Reading variants of a minibinder against a PaaI family thioesterase

The starting design is a 64-residue minibinder whose first helix leads through a loop into its first strand. The model cannot place it with confidence on its target, a PaaI family thioesterase from Sphingomonas lacunae. All structures and binding outcomes here come from computation, not experiment.

Target: MPPYARGLDVAIDGEMDGRAVLIMPWSKKVMGRPGFFHGGAITGLLELAGLVLLRDRLALEDPTARFKPINVTTSFMRGAVERDCRAVAQVERLGRNLANISAIAWQDSPDKPIASAQLAYRIRRGG

Starting design: HFFDIVEFLLYFYRYFFLDYDDPATYHFYDNNGNRLTIRFEFRGNTLTVTVEFDDEEFEFVYRR

Here is the predicted structure of the unmutated complex.
């Protein structure tokens, strides 16, 4: 986990179809406006969900593979209130040099996300 | 707000840089029609961050 994940207290809390579900608890560390998570924390949660998923998928195929985001598009749909946030990611495409991952974050239900992201990663192999 | 996003991403890239020539581009949209674009480019010990908001563009340069 990257060091900023420790600052957010993000952990794995179950799975959804073999995809890790991440949870980020509320605390003053993640407050933006009073009563709401700041957008950076939500962005970090979404990116961590994608990173964990892609790392797990590549570890089975090629543990030497490295990857870096090249484009991340995040849509904020609802303010996230003083409760836990969850996120899960899904592989949309996993090629040799490029992966497209989507992620959603929610508080009440994954059917009512607070935010979503589309993540593109460049993959370098054989290093 | 969007300032929090910039500060968070700057912390991540500034201290945990990946050796990568291509820029990383982040797009953020809210439900009020606001858009924010952030590009990160790391060349040697220099991180250049370009922020585009409301048809304005700002550049921040950081060294380790």
């Amino acid at each position: 986990m990257p060091p900023y994940a420790r600052g957010l207290d993000v952990a794995i809390d179950g799975e959804m179809d073999g995809r890790a579900v991440l949870i980020m608890p509320w605390s003053k560390k993640v407050m933006g406006r009073p009563g709401f998570f700041h957008g950076g924390a939500i962005t970090g949660l979404l990116e961590l969900a994608g990173l964990v998923l892609l790392r797990d998928r590549l570890a089975l195929e090629d543990p030497t593979a490295r990857f870096k985001p090249i484009n991340v598009t995040t849509s904020f749909m609802r303010g996230a209130v003083e409760r836990d946030c969850r996120a899960v990611a899904q592989v949309e495409r996993l090629g040799r040099n490029l992966a497209n991952i989507s992620a959603i974050a929610w508080q009440d239900s994954p059917d009512k996300p607070i935010a979503s992201a589309q993540l593109a990663y460049r993959i370098r192999r054989g290093g | 707000h969007f300032f929090d996003i910039v500060e968070f991403l700057l912390y991540f890239y500034r201290y945990f840089f990946l050796d990568y020539d291509d820029p990383a581009t982040y797009h953020f949209y809210d439900n009020n029609g606001n858009r924010l674009t952030i590009r990160f480019e790391f060349r040697g010990n220099t991180l250049t961050v370009t922020v585009e908001f409301d048809d304005e563009e700002f550049e921040f340069v950081y060294r380790r």

Every replacement is made in the binder, and each variant is built on and compared with the best design so far.

Q: How does the design fare with F16I in the helix and T25I in the first strand?

A: It ranks lower. One replacement removes an aromatic ring and the other a hydroxyl, but neither design has a reliable pose, so no contact explains the drop.

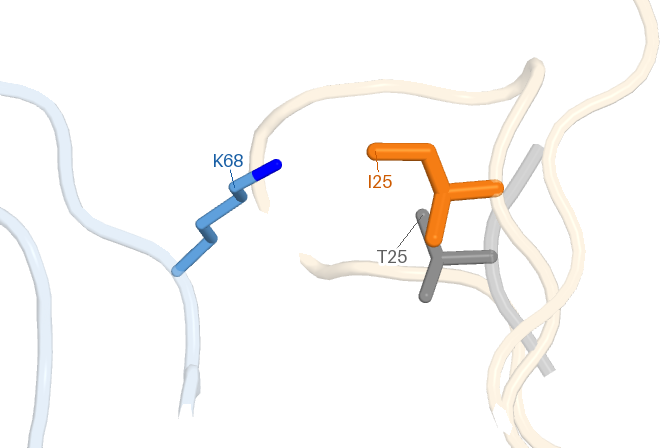
T25I near target K68, with the old binder overlaid on the new pose, the old side chain in gray, the new in orange and the target in blue. Here and below, any dashes link polar atoms that lie close in one sampled model; the text follows the consensus of the predictions, so the two can differ.

Q: What about I5Q in the helix, with T25Q and F28S in the strand?

A: The variant is predicted to bind worse. Two hydrophobic side chains become polar, which might cost packing, though the placement is too uncertain to tell.

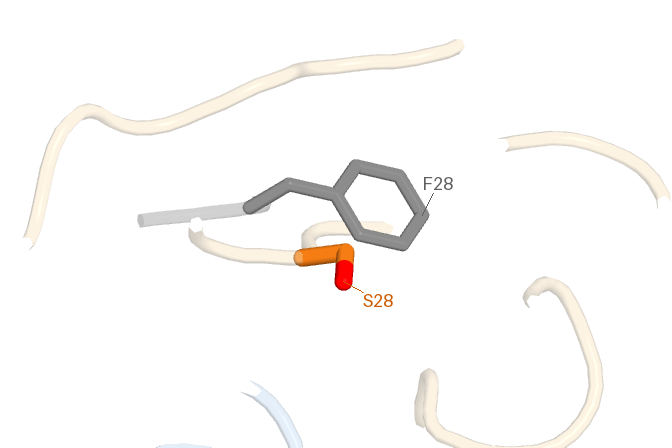
F28S, with the old binder overlaid and no target residue near enough to draw.

Q: What follows from Y20E and D22E in the loop, plus F28N?

A: This combination comes out behind in the prediction. It gives up two aromatic rings and adds negative charge, with no dependable contacts to show which matters.

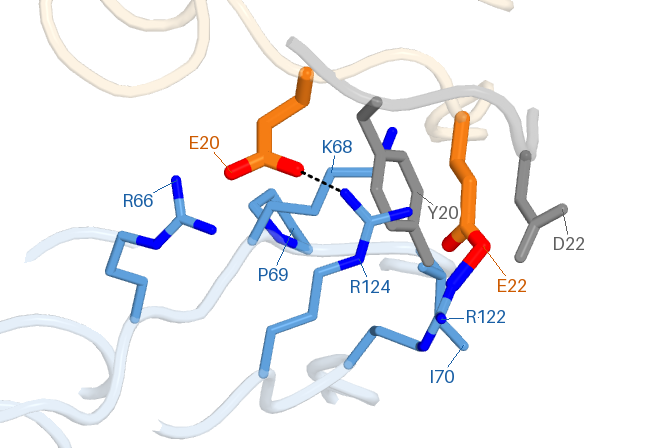
Y20E and D22E near target K68, R122 and R124.

Q: How do the strand replacements A24Y and Y29F compare?

A: Together they score below the start. Position 24 gains bulk and position 29 loses a hydroxyl, while the binder still finds no settled position.

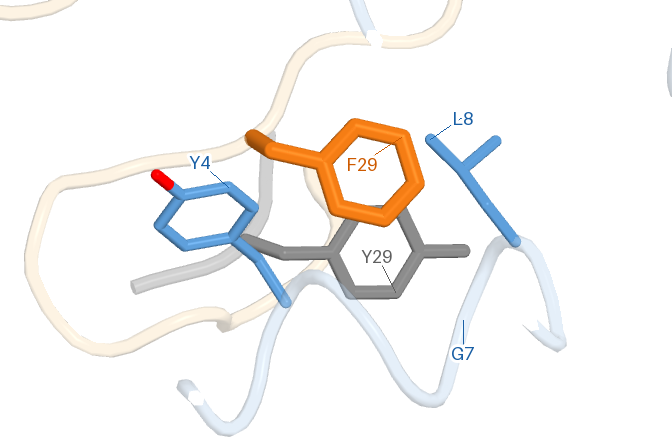
Y29F near target Y4, G7 and L8, with the old binder overlaid.

Q: What happens with I5T in the helix and Y20A in the loop?

A: Predicted binding is worse. Both replacements reduce nonpolar surface, but without a trustworthy pose the cause stays open.

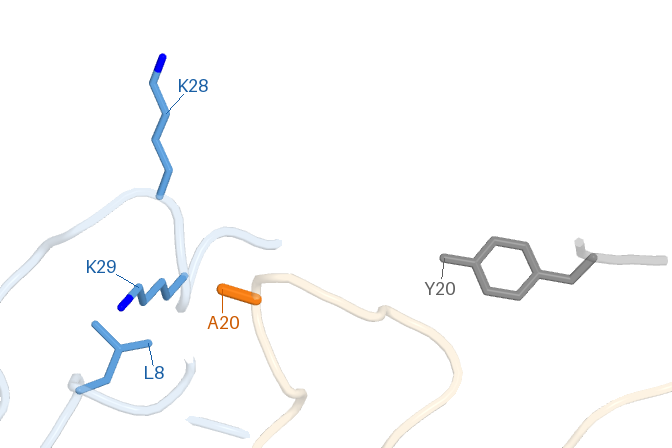
Y20A near target L8, K28 and K29, with the old binder overlaid.

Q: What does F28I do alone?

A: The ranking is about the same. Isoleucine keeps this strand position hydrophobic, and the pose remains uncertain.

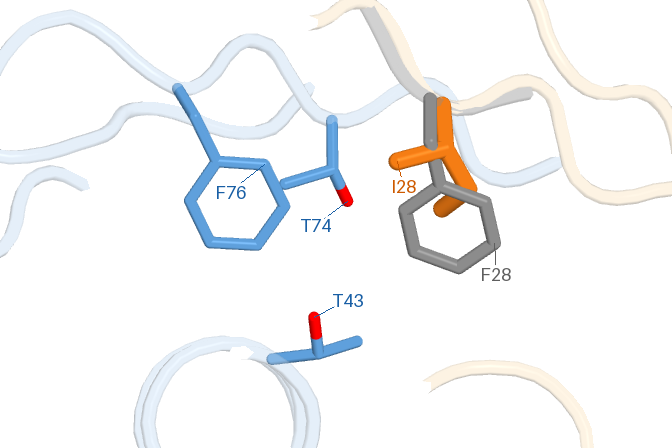
F28I near target T43, T74 and F76.

Q: And L9V in the helix, with F28L and D30N in the strand?

A: The variant ranks lower. Each replacement is chemically modest, and there is no reliable interface to account for their joint effect.

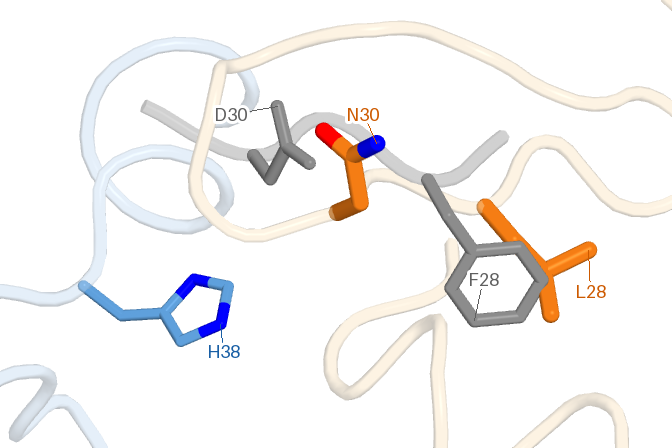
F28L and D30N near target H38, with the old binder overlaid.

Q: What is the effect of T25Y?

A: The prediction hardly moves. A large ring replaces a small, branched strand residue without settling the binder on the target.

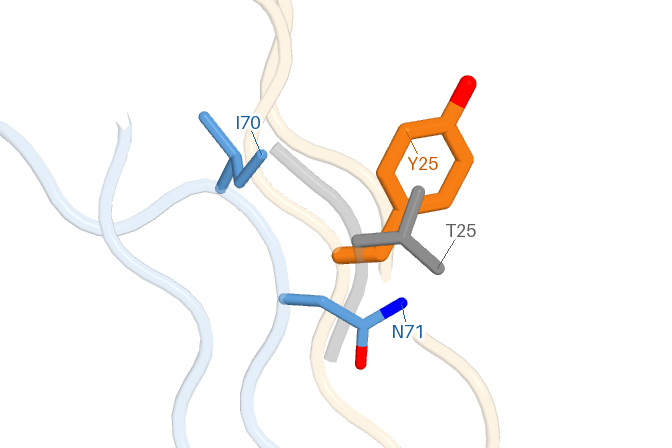
T25Y near target I70 and N71.

Q: How does Y26L, one position along the strand, fare?

A: It scores below the start. Leucine lacks tyrosine's ring and hydroxyl, but these uncertain poses cannot show which is missed. The starting design remains the best design so far.

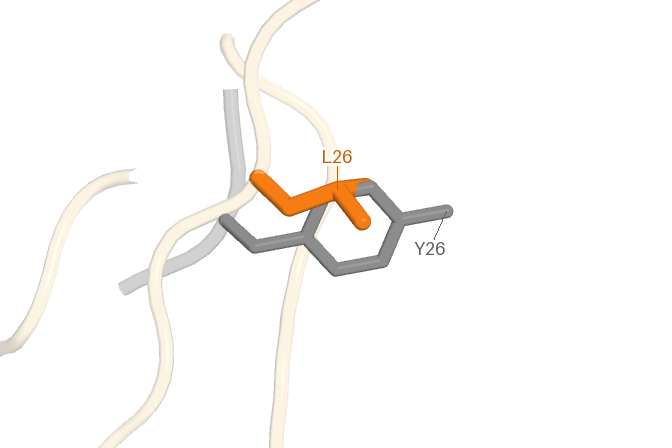
Y26L, with the old binder overlaid and no target residue near enough to draw.

Q: What comes of Y11G and Y15D in the helix, with L18D in the loop?

A: The variant is predicted to bind better and becomes the best design so far. The binder now has a defined pose, in which D15 rests against target P3, while G11 and D18 make no lasting target contact. Shedding three bulky side chains may discourage competing placements, but no single replacement can take the credit.

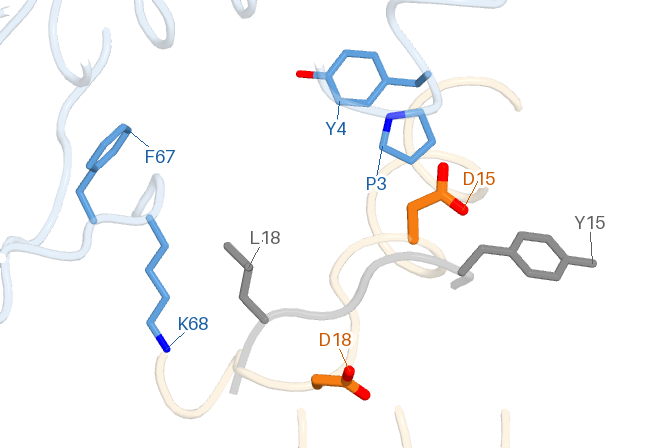
Y15D and L18D with target P3, Y4, F67 and K68.

Q: On this new background, what does F28H do?

A: It ranks far lower. Binder F28 packs against target T43, T74 and F76, and with histidine the model can no longer place the binder reliably. A phenyl ring and two threonine methyl groups offer a largely nonpolar patch, which probably suits the polar imidazole poorly.

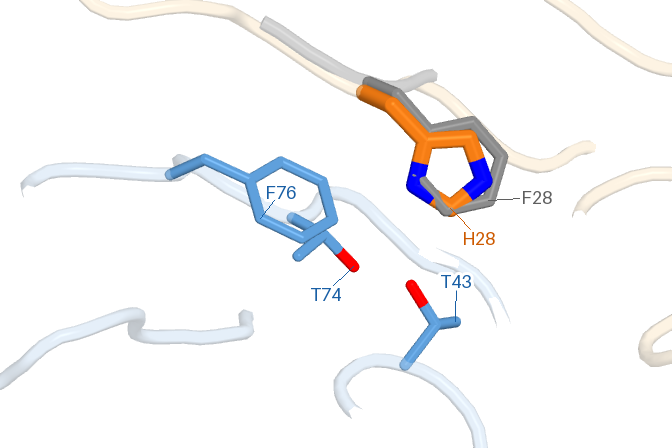
F28H near target T43, T74 and F76.

Q: What about F8Y and F12M in the helix, plus D19Q in the loop?

A: The variant comes out roughly level and is not kept. Binder Y8 retains the packing on target Y4, G40 and G44 but loses target L8, and M12 touches target Y4 as F12 does. Q19 drops a backbone hydrogen bond to target K68. Binder Y20 also leaves K68, while binder A24 gains target I70. The helix seems to tolerate other large, mostly nonpolar side chains here.

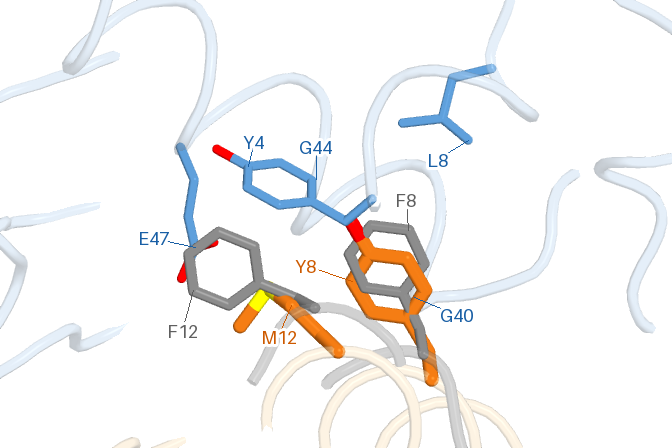
F8Y and F12M with target Y4, L8, G40, G44 and E47.

Q: How does Y29K in the strand compare?

A: Predicted binding is essentially unchanged. Side-chain packing moves from target T73 to S75, while the backbone hydrogen bonds to target T74 and F76 persist. Such strand pairing uses main-chain atoms, which may explain why a very different side chain serves about equally well.

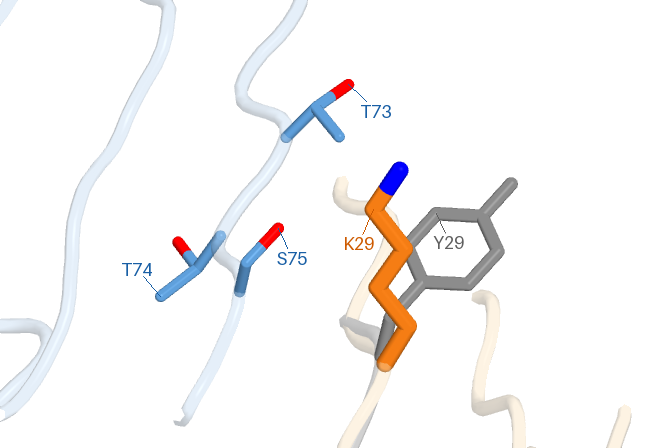
Y29K with target T73, T74 and S75.

Q: What happens with D19N in the loop and A24P and F28Y in the strand?

A: The ranking stays about where it is. N19 loses the hydrogen bond to target K68. Where A24 only grazes target P69 and I70, P24 packs along P69 through V72, and Y28 keeps all three partners of F28. The pose shifts, with binder F2, L9 and F12 gaining contacts and binder F8 and F16 losing some, so gains and losses may cancel.

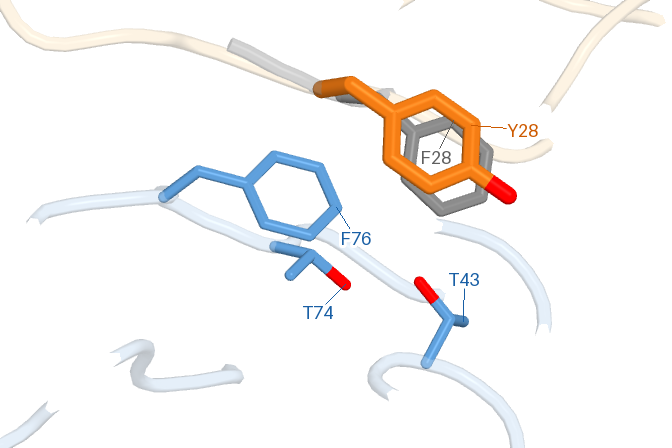
F28Y with target T43, T74 and F76.

Q: What do A24L in the strand and N31Y in the loop beyond it bring?

A: The pair comes out ahead in the prediction and is carried forward. L24 turns alanine's glancing touch on target P69 and I70 into real packing, plausibly because leucine reaches further toward these nonpolar residues. Y31 lies against target M77, replacing asparagine's hydrogen bond to that residue's backbone. Binder F8 loses target G44, and binder F16 loses target P2. Neither replacement is tested alone.

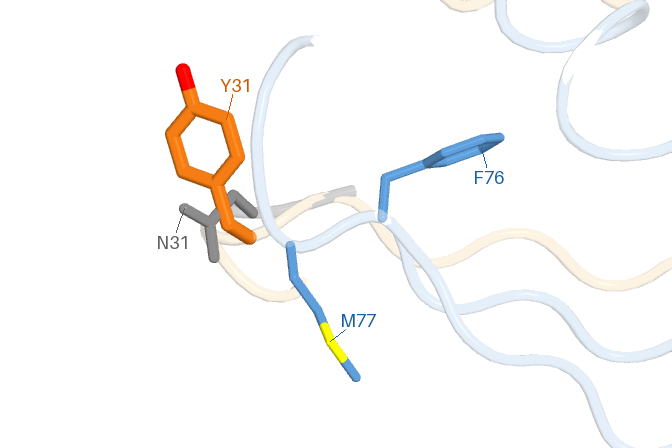
N31Y with target F76 and M77.

Q: What if that loop position changes again, with Y31E?

A: The variant scores about level, so Y31 stays. Glutamate also packs on target M77, presumably through its methylene groups. An aromatic ring therefore seems unnecessary here.

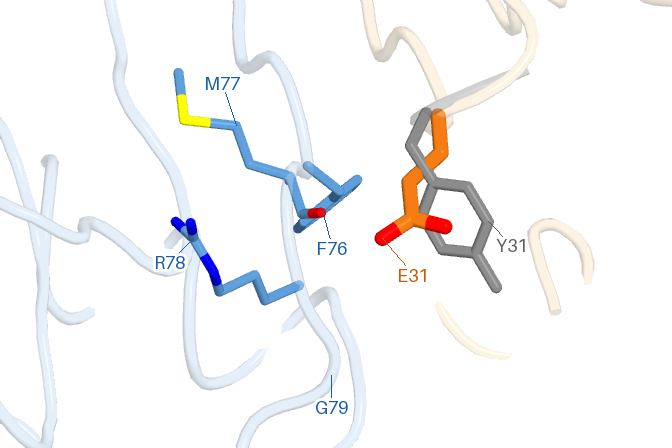
Y31E with target F76, M77, R78 and G79.

Q: How does F28I fare now, alongside N32E in the loop?

A: There is little change in predicted binding. I28 keeps target F76 but loses T43 and T74, and position 32 has no lasting contact either way. Binder D4 and I5 gain target H38 and binder L9 gains G40, while I5 leaves target G39 and F76 and binder Y20 leaves K68. A smaller hydrophobic residue appears tolerable at 28, perhaps helped by this rearrangement.

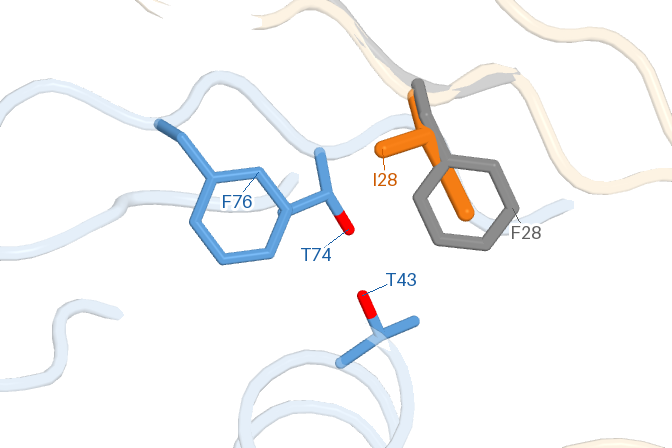
F28I with target T43, T74 and F76.

Q: What follows from Y13W in the helix, with L24R and Y26E in the strand?

A: The variant is predicted to bind far worse, and its pose becomes unreliable. In the best design so far, Y13 has no lasting target contact, L24 packs on target P69 and I70, and Y26 packs on target T43 and V72 while hydrogen bonding to E47. Arginine may bring charge onto a nonpolar patch, and glutamate may repel target E47. Both explanations are plausible, but the three replacements cannot be separated.

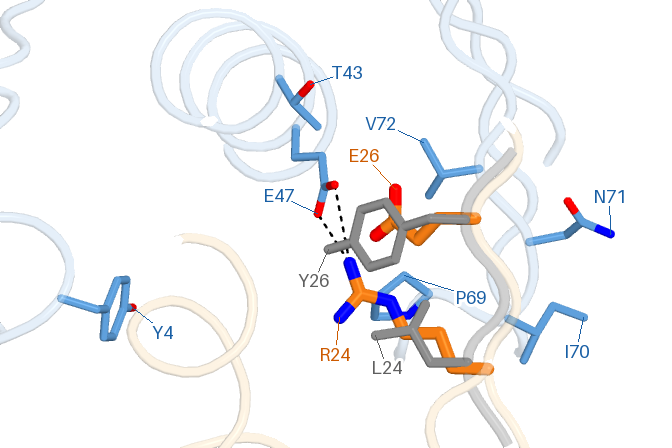
L24R and Y26E near target T43, E47, P69, I70 and V72.

Q: What does R14L in the helix do?

A: It scores far above the best design so far and is kept. Neither arginine nor leucine makes a lasting target contact, so direct contacts do not explain the gain. Elsewhere, binder F12 gains target G44 and E47, binder I5 moves from target G39 and F76 to G40, and binder F8 leaves target H38. Leucine may alter the binder's own packing and thereby reseat the helix.

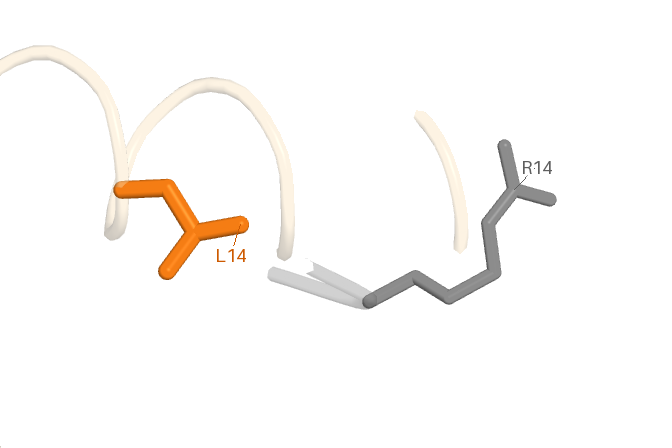
R14L, with the old binder overlaid and no target residue near enough to draw.

The best design overall carries Y11G, R14L, Y15D, L18D, A24L and N31Y. It ranks far higher than the start, and its modelled interface is confident.

Final design: HFFDIVEFLLGFYLDFFDDYDDPLTYHFYDYNGNRLTIRFEFRGNTLTVTVEFDDEEFEFVYRR

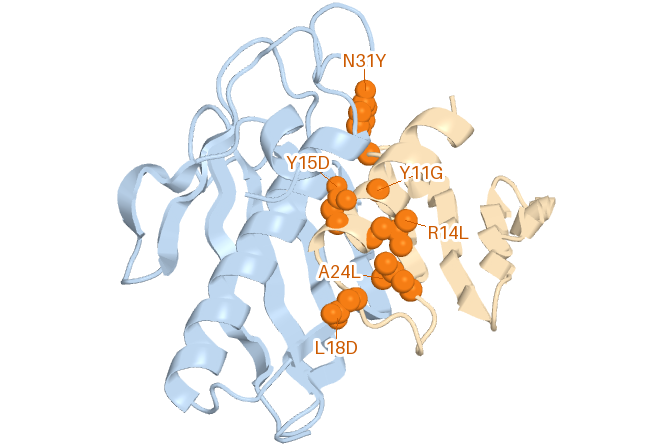
The final complex, with the target in pale blue, the binder in pale orange and side chains that differ from the start as orange spheres.

The predictions favor a binder that pairs with the target's strand while laying a helix against the neighboring helices. Binder T25, H27 and Y29 form backbone hydrogen bonds along target I70, V72, T74 and F76, and the side chain at 29 can vary. Position 28 favors a largely hydrophobic residue facing target T43, T74 and F76, with tyrosine and isoleucine tolerated in combination with other replacements. Leucine at 24 suits target P69 and I70, and tyrosine at 26 offers both packing and a hydrogen bond to target E47. At 31, tyrosine or glutamate can cover target M77.

Around the helix, the modelled interface relies on large nonpolar side chains. Binder I5, F8 and F12 cover the surface around target G40 and G44, where glycines leave room for close approach, and binder F16 and F17 reach target L48, L51 and F67 between them. Binder Y13 hydrogen bonds to target K68, and binder D15 to the backbone of target Y4. Acidic loop residues complement the target's arginines, with binder D19 and D21 forming salt bridges to R124 and binder D22 to R122. Position 14 favors leucine over arginine despite having no lasting target contact.

The predictions argue against histidine at 28, against leucine at 26 as tested in the starting design, and against charges at 24 and 26, although those charges are tested only together and with Y13W.